# Mutational analysis of a minibinder against a bacterial AFP-like domain

The target is a bacterial AFP-like domain-containing protein.

Target sequence: MGEISYGPTENEEPSLQYRCSLYVAQDMKTREIFTKENLSAIRPGLGLPPKYFDMVVGGRVNQDVQKGTAVKWEILK

Starting binder sequence: HHLSKQQRRVRRALRRLVRRFLRRQARRFPKHIKKMRDIAETQTENAAKTGMSVKQAKRRYRKLSRLMIAFGKEEVAADKAAAKGLKHHQ

Modelled complex:
Amino acid sequence: MGEISYGPTENEEPSLQYRCSLYVAQDMKTREIFTKENLSAIRPGLGLPPKYFDMVVGGRVNQDVQKGTAVKWEILK
Amino acid sequence: HHLSKQQRRVRRALRRLVRRFLRRQARRFPKHIKKMRDIAETQTENAAKTGMSVKQAKRRYRKLSRLMIAFGKEEVAADKAAAKGLKHHQ
Repeated sequence: MGEISYGPTENEEPSLQYRCSLYVAQDMKTREIFTKENLSAIRPGLGLPPKYFDMVVGGRVNQDVQKGTAVKWEILK
Repeated sequence: HHLSKQQRRVRRALRRLVRRFLRRQARRFPKHIKKMRDIAETQTENAAKTGMSVKQAKRRYRKLSRLMIAFGKEEVAADKAAAKGLKHHQ
């Protein structure tokens, strides 16, 4: 008798799944610049609110990140 | 690094505004002022490289400064929630 492969769903605020936020849209290496091409506002709302789009564009990522990574302040230089 | 004379003028003007802004915010957001400085410096270099006029760059920066304040307020609220043991929901 093994353990269940999937546990309960993580506790998230219900509105996060409907809100957009900022995500890495293309793989980026450390110190690469965010552009309109590698940054997207998509669901769910696990990253920075979209209002910060223009503040993030022109910034640098401070670590390697993969496409699909939620953009948060700790990955910005 | 390859900035023209006009681009350097834009950079200089924005650096003056950024220095004044950061001085005012440092007492309000002591734990987060370094991130604000990093963001502001990066955005200053970006504005200079895009060839904006000084007037355009200052206008854009005023909007960005409001966003930096919003960032600071959100981070202070998150720090306070963590210190009280409340769940952080953002």

All structures, and all judgments of whether a mutation helps, harms or maintains binding, are computed rather than measured.

## Design 1

In simulations of the complex, the binder carrying Glu74→Asp and Glu75→Gln binds more favorably than its parent, the starting sequence. The shorter Asp74 keeps the salt bridge to target Lys51 and the hydrogen bond to target Tyr52, but stops packing against that ring. Position 75 grazes target Trp73 both before and after.

Elsewhere, binder Thr42 and Gln43 gain packing against target Arg60 and Gly58, respectively, while binder Leu67 trades target Lys51 and Tyr52 for Asp54. The helices may sit better, though neither mutation can be credited alone. This design becomes the parent.

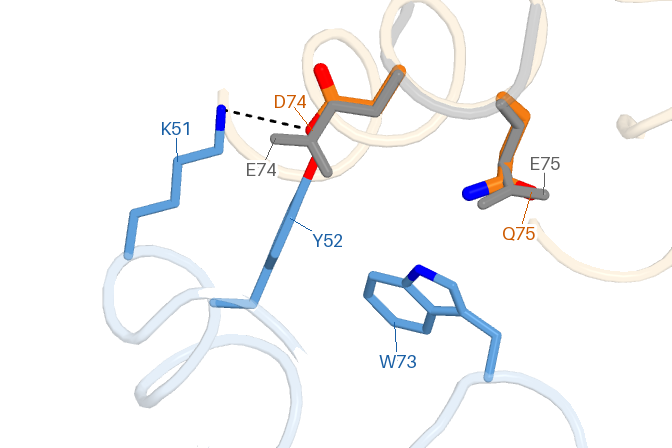
Glu74→Asp and Glu75→Gln, with the old binder overlaid on the new pose, old side chains in gray, new ones in orange, and target Lys51, Tyr52 and Trp73 in blue. The close-ups each come from a single predicted structure, whose polar contacts are dashed; a bond that most other predictions lack is treated as absent in the text.

## Design 2

Relative to the parent, the binder mutations Ile33→Ala, Asp38→Asn and Gln75→Met weaken the predicted association. Position 33 makes no lasting target contact in either form, and position 38 still only brushes target Lys77. Met75 now rests against target Trp73, but binder Thr42 and Gln43 lose their packing along target Gly58, Gly59 and Arg60. That loss may outweigh the new hydrophobic contact. The parent is kept.

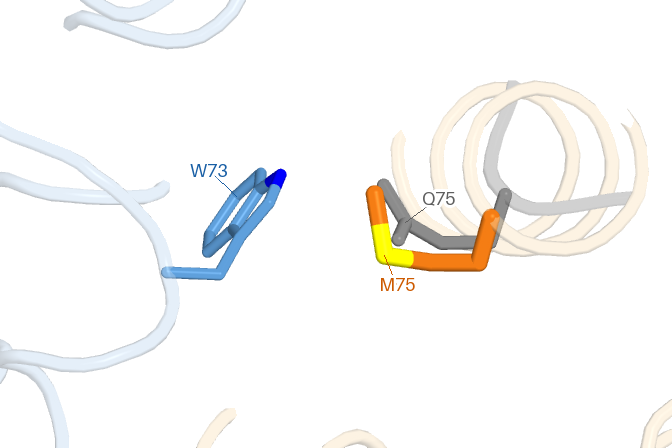
Gln75→Met beside target Trp73.

## Design 3

Lys49→Glu is evaluated for its effect on binding, and the prediction is favorable. Binder Lys49 places a positive charge near target Arg60, which is also positive. Glu49 makes only marginal contact with that arginine, so the benefit probably comes from replacing repulsion with a complementary charge. Glu49 is carried forward.

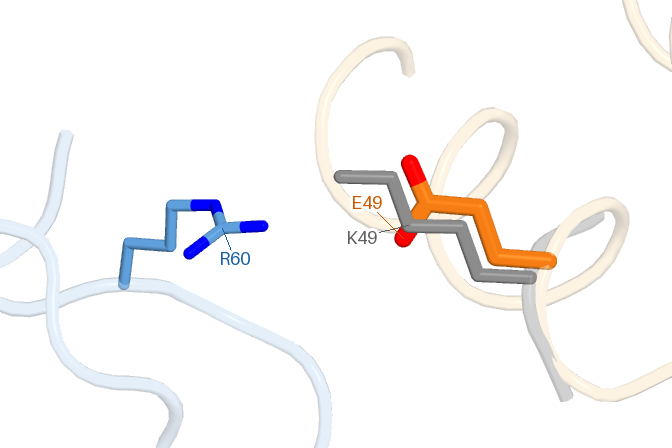
Lys49→Glu beside target Arg60.

## Design 4

Predicted binding under Asp38→Trp is severely impaired. In the parent, Asp38 lies against target Lys77; with tryptophan, the binder cannot be placed reliably on the target. A bulky indole may fit poorly where a small acid meets a lysine. The mutation is discarded.

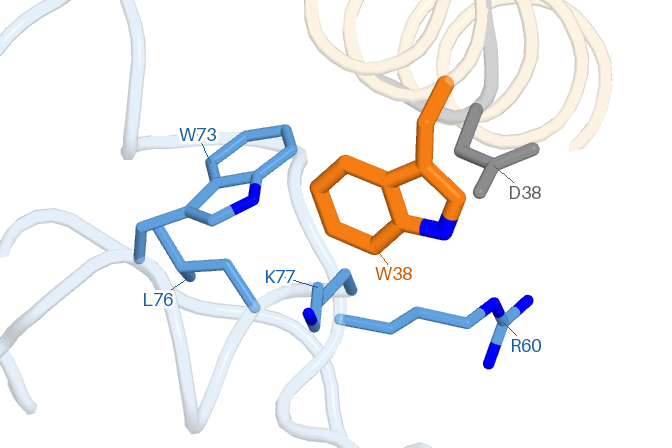
Asp38→Trp with target Arg60, Trp73, Leu76 and Lys77.

## Design 5

Modelled engagement of the target by the Thr42→Ala variant wanes. Binder Thr42 fits against target Gly59 and Arg60, whereas alanine only skims target Gly58 and Gly59. Binder Asn46 gains packing against Gly58, but apparently too little to make up for the smaller side chain. Thr42 stays.

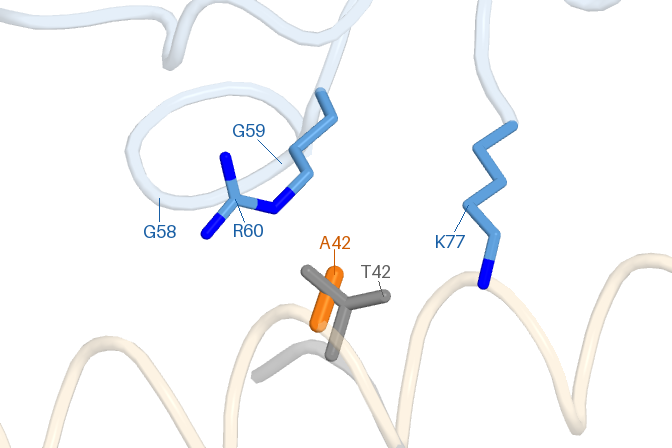
Thr42→Ala with target Gly58, Gly59, Arg60 and Lys77.

## Design 6

In simulations, the variant combining Asp38→Tyr, Asn46→Gln and Phe71→Ile binds far less favorably than the parent, and no dependable arrangement of the complex emerges. The parent's Phe71 nestles among target Tyr52, Met55 and Trp73, its Asp38 meets target Lys77, and its Asn46 lightly contacts target Ile33 and Gly58. Losing the ring at 71 or adding one at 38 could each be costly, but the effects cannot be separated. The parent stands.

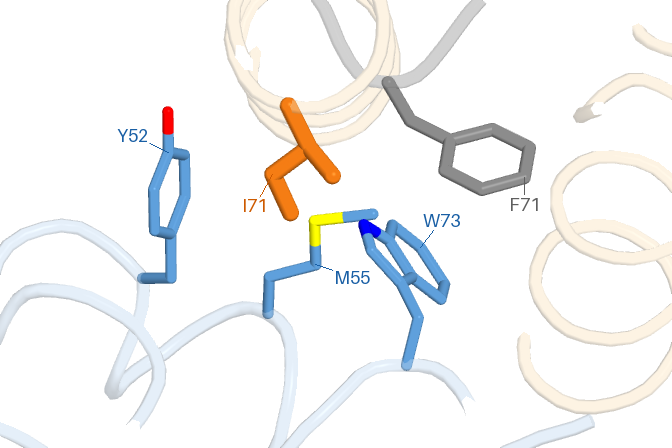
Phe71→Ile with target Tyr52, Met55 and Trp73.

## Design 7

Relative to the parent, Leu67→Tyr greatly weakens the computed association. Binder Leu67 sits against target Asp54 and Met55. A larger ring with a polar hydroxyl may not fit the hydrophobic packing around that methionine, although the variant's placement is too uncertain to show this. Leu67 is retained.

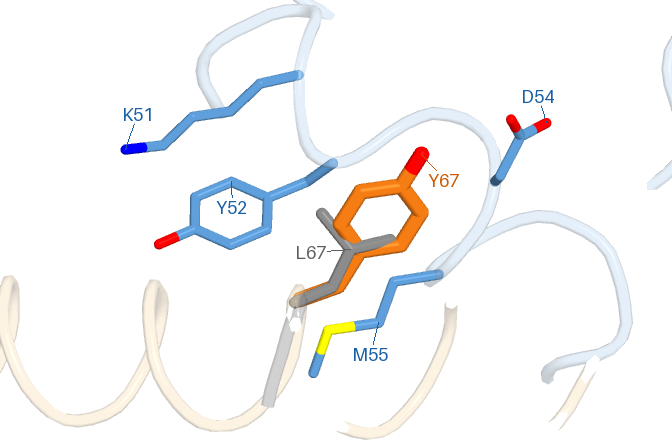
Leu67→Tyr, overlaid on the parent's pose, with target Lys51, Tyr52, Asp54 and Met55.

## Design 8

Glu49→Gln, Ala70→Leu and Asp74→Arg are evaluated together, and the predicted effect is strongly unfavorable. In the parent, Glu49 lies near target Arg60, Ala70 makes a backbone hydrogen bond to target Tyr52, and Asp74 pairs with target Lys51. Arginine at 74 would turn that salt bridge into a meeting of like charges, one plausible reason why the variant has no well-defined binding mode. None of the mutations is kept.

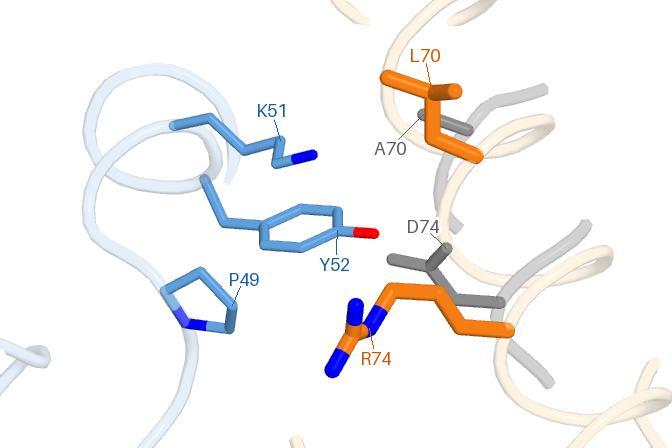
Asp74→Arg and Ala70→Leu with target Pro49, Lys51 and Tyr52.

## Design 9

Under the binder mutation Arg60→Thr, predicted binding is greatly impaired. The binder's Arg60, distinct from the target residue of the same number, donates a hydrogen bond to the backbone of target Val57. Threonine is probably too short to reach, and the modelled complex becomes unreliable. The arginine remains.

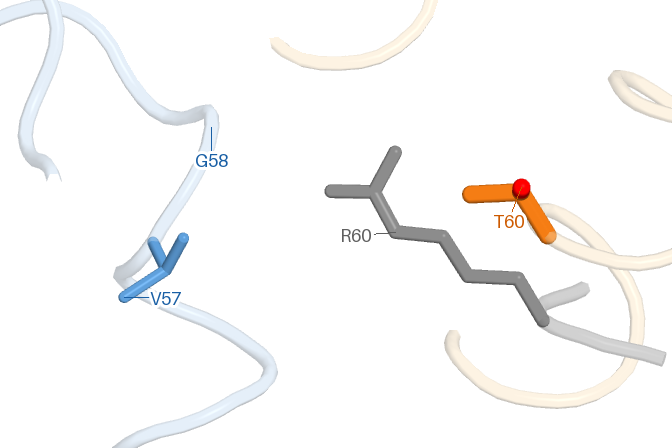
Binder Arg60→Thr with target Val57 and Gly58.

## Design 10

With Ile39→Glu, Thr42→Asp and Phe71→Tyr, computed engagement falls sharply, leaving the binder's position unresolved. The parent's Ile39 and Phe71 both cover target Met55 and Trp73, while its Thr42 lies along target Gly59 and Arg60. Burying a charge or a hydroxyl against the nonpolar patch would likely be costly, though no single mutation can be blamed. The parent is unchanged.

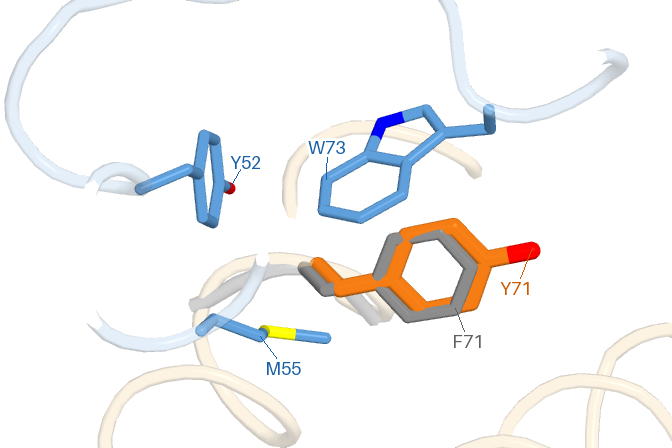
Phe71→Tyr, overlaid on the parent's pose, with target Tyr52, Met55 and Trp73.

## Design 11

In simulations, the variant with Arg15→Gln, Val18→Phe and Lys63→Arg binds far more favorably than the parent. Positions 15 and 18, on the binder's first helix, have no persistent target contact before or after. Lys63 packs against target Asp54 and forms a salt bridge with it, whereas Arg63 hardly reaches it.

The gains appear elsewhere: binder Lys35 settles against target Trp73, binder Asn46 against target Gly58, and binder Glu49 forms a salt bridge with target Arg60. The helices may have adjusted, but contacts at the mutated positions do not explain the result. All three mutations enter the new parent.

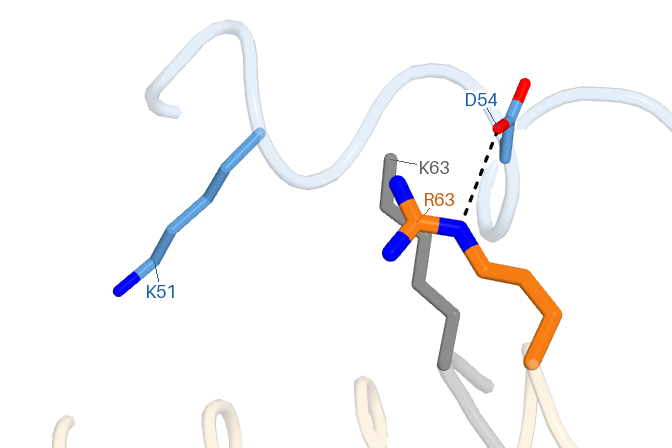
Lys63→Arg with target Lys51 and Asp54.

## Design 12

Relative to the parent, Asn46→Val leaves the predicted association about the same. Asn46 rests on target Gly58; valine also reaches target Ile33 and Arg60, and binder Ile39 picks up target Leu76. The extra packing brings no evident advantage, so the parent keeps Asn46.

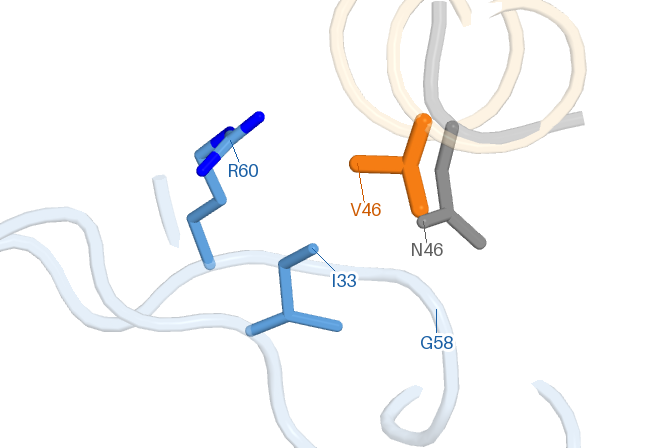
Asn46→Val with target Ile33, Gly58 and Arg60.

## Design 13

The binder mutations Arg60→His and Asp74→Pro are evaluated as a pair, and the prediction is highly unfavorable, with no trustworthy bound structure. Binder Arg60 hydrogen-bonds to the backbone of target Asp54 and Val57, and histidine, like threonine earlier, may lack the reach. Proline removes the carboxylate that engages target Lys51 and Tyr52 and could also distort the helix. Neither is adopted.

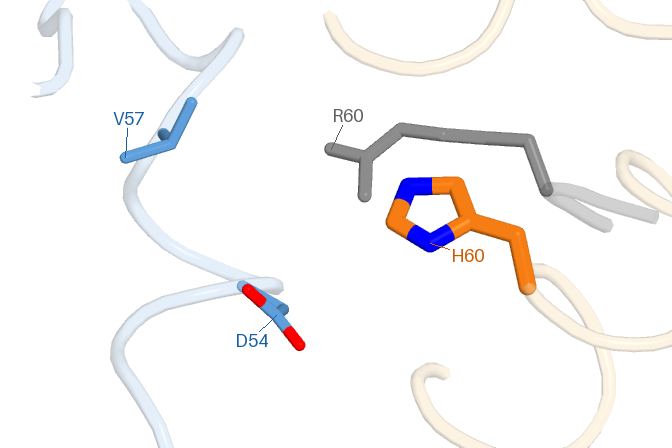
Binder Arg60→His with target Asp54 and Val57.

## Design 14

Modelled binding under Thr42→Asp, Gln43→Asn and Ala78→Glu is heavily impaired. Asp42 stays against target Arg60 and gains a salt bridge to target Lys77, but loses packing with target Gly59. Asn43, one methylene shorter than glutamine, still meets target Gly58 but lacks the hydrogen bonds to the backbone of target Met55 and Val57. Binder Asn46 shifts from target Gly58 to Ile33, and position 78 stays out of regular contact. The lost hydrogen bonds may matter more than the new salt bridge. The parent is retained.

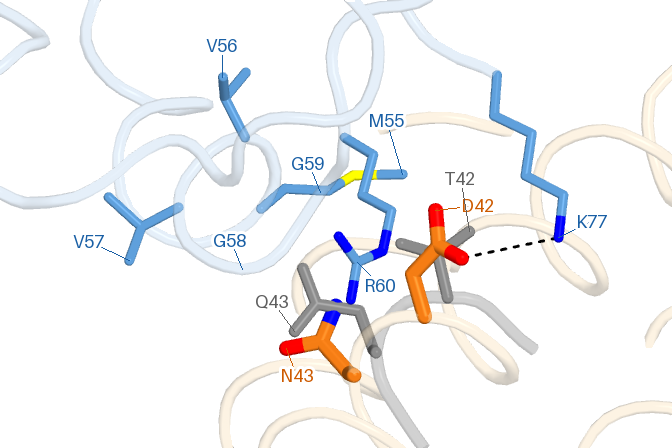
Thr42→Asp and Gln43→Asn with target Met55 through Arg60 and Lys77.

## Design 15

Predicted engagement by the Gln43→Met and Asn46→Met variant drops steeply, and its docking is uncertain. Both parent residues lie against target Gly58, but Gln43 also supplies hydrogen bonds to the target backbone that a methionine side chain cannot donate. Since position 46 tolerates valine, position 43 is the likelier cause, though this pair does not isolate it. Both mutations are dropped.

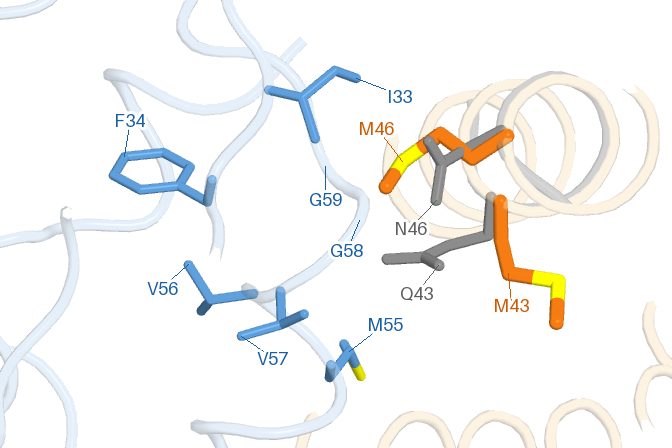
Gln43→Met and Asn46→Met, overlaid on the parent's pose, with target Ile33, Phe34 and Met55 through Gly59.

## Design 16

In simulations, the binder with Gln43→Asn, Arg60→Lys and Ala78→Glu binds much less favorably than the parent. Positions 43 and 60 both lose their hydrogen bonds to the target backbone: Asn43 merely grazes target Met55, Val57 and Gly58, and Lys60 only brushes Val57. Position 78 again makes no stable contact. Retaining an amide and a positive charge is apparently not enough, which suggests that length and geometry matter. The parent stands.

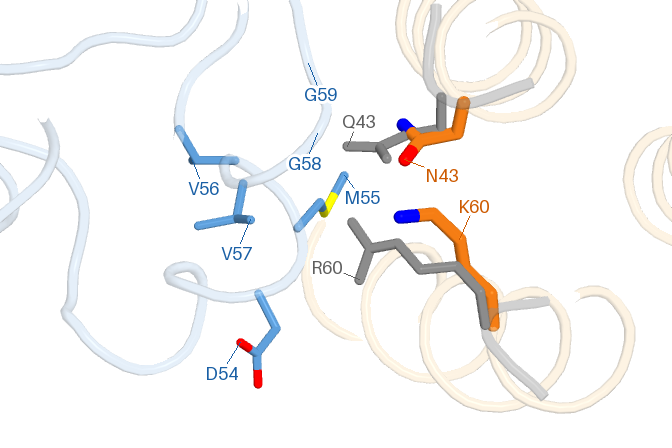
Binder Gln43→Asn and Arg60→Lys with target Asp54 through Gly59.

## Design 17

Relative to the parent, Gln43→Val and Asp74→Phe drastically weaken the computed association, and no credible bound orientation results. These nonpolar side chains cannot reproduce the bonds from Gln43 to the target backbone or from Asp74 to target Lys51 and Tyr52. Either loss could contribute, and neither mutation is kept.

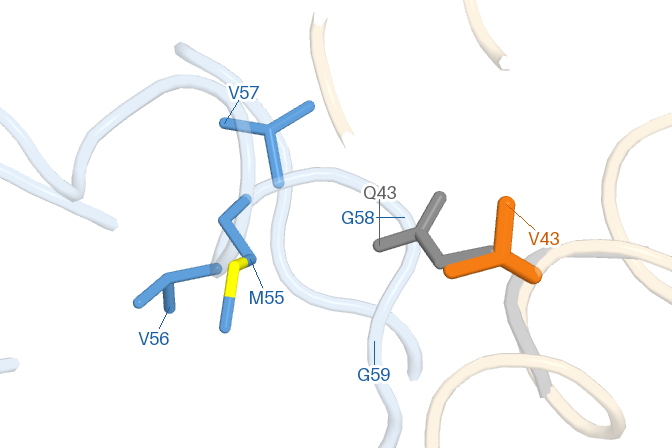
Gln43→Val, overlaid on the parent's pose, with target Met55 through Gly59.

## The resulting binder

Design 11 is the best overall and is predicted to bind far better than the start, with a confidently modelled interface. It carries Arg15→Gln, Val18→Phe, Lys49→Glu, Lys63→Arg, Glu74→Asp and Glu75→Gln.

Final binder sequence: HHLSKQQRRVRRALQRLFRRFLRRQARRFPKHIKKMRDIAETQTENAAETGMSVKQAKRRYRRLSRLMIAFGKDQVAADKAAAKGLKHHQ

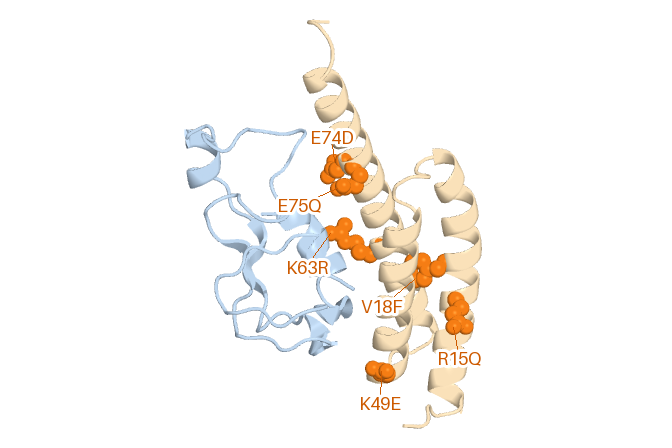
The final complex, with the target in pale blue, the binder in pale orange and side chains that differ from the start as orange spheres.

## What this target wants from a binder

The predictions favor a hydrophobic center built from the binder's second and third helices. Binder Ile39, Leu64, Leu67, Met68 and Phe71 surround target Met55, and Ile39 and Phe71 also cover target Trp73. Around them, long hydrogen-bond donors reach the target backbone: Lys35 to Trp73 and Leu76, Gln43 to Met55 and Val57, and binder Arg60 to Asp54 and Val57.

Acidic side chains are favored opposite the target's positive charges, with Glu49 facing target Arg60 and Asp74 engaging target Lys51 and Tyr52. Threonine suits binder position 42 better than alanine, while position 46 accepts asparagine or valine.

The predictions argue against tryptophan at binder position 38, tyrosine at 67, lysine at 49 and a short side chain at 60. Less directly, because the evidence comes from combined mutations, they also discourage replacing Gln43, removing the acid at 74 and adding polar groups to the hydrophobic center.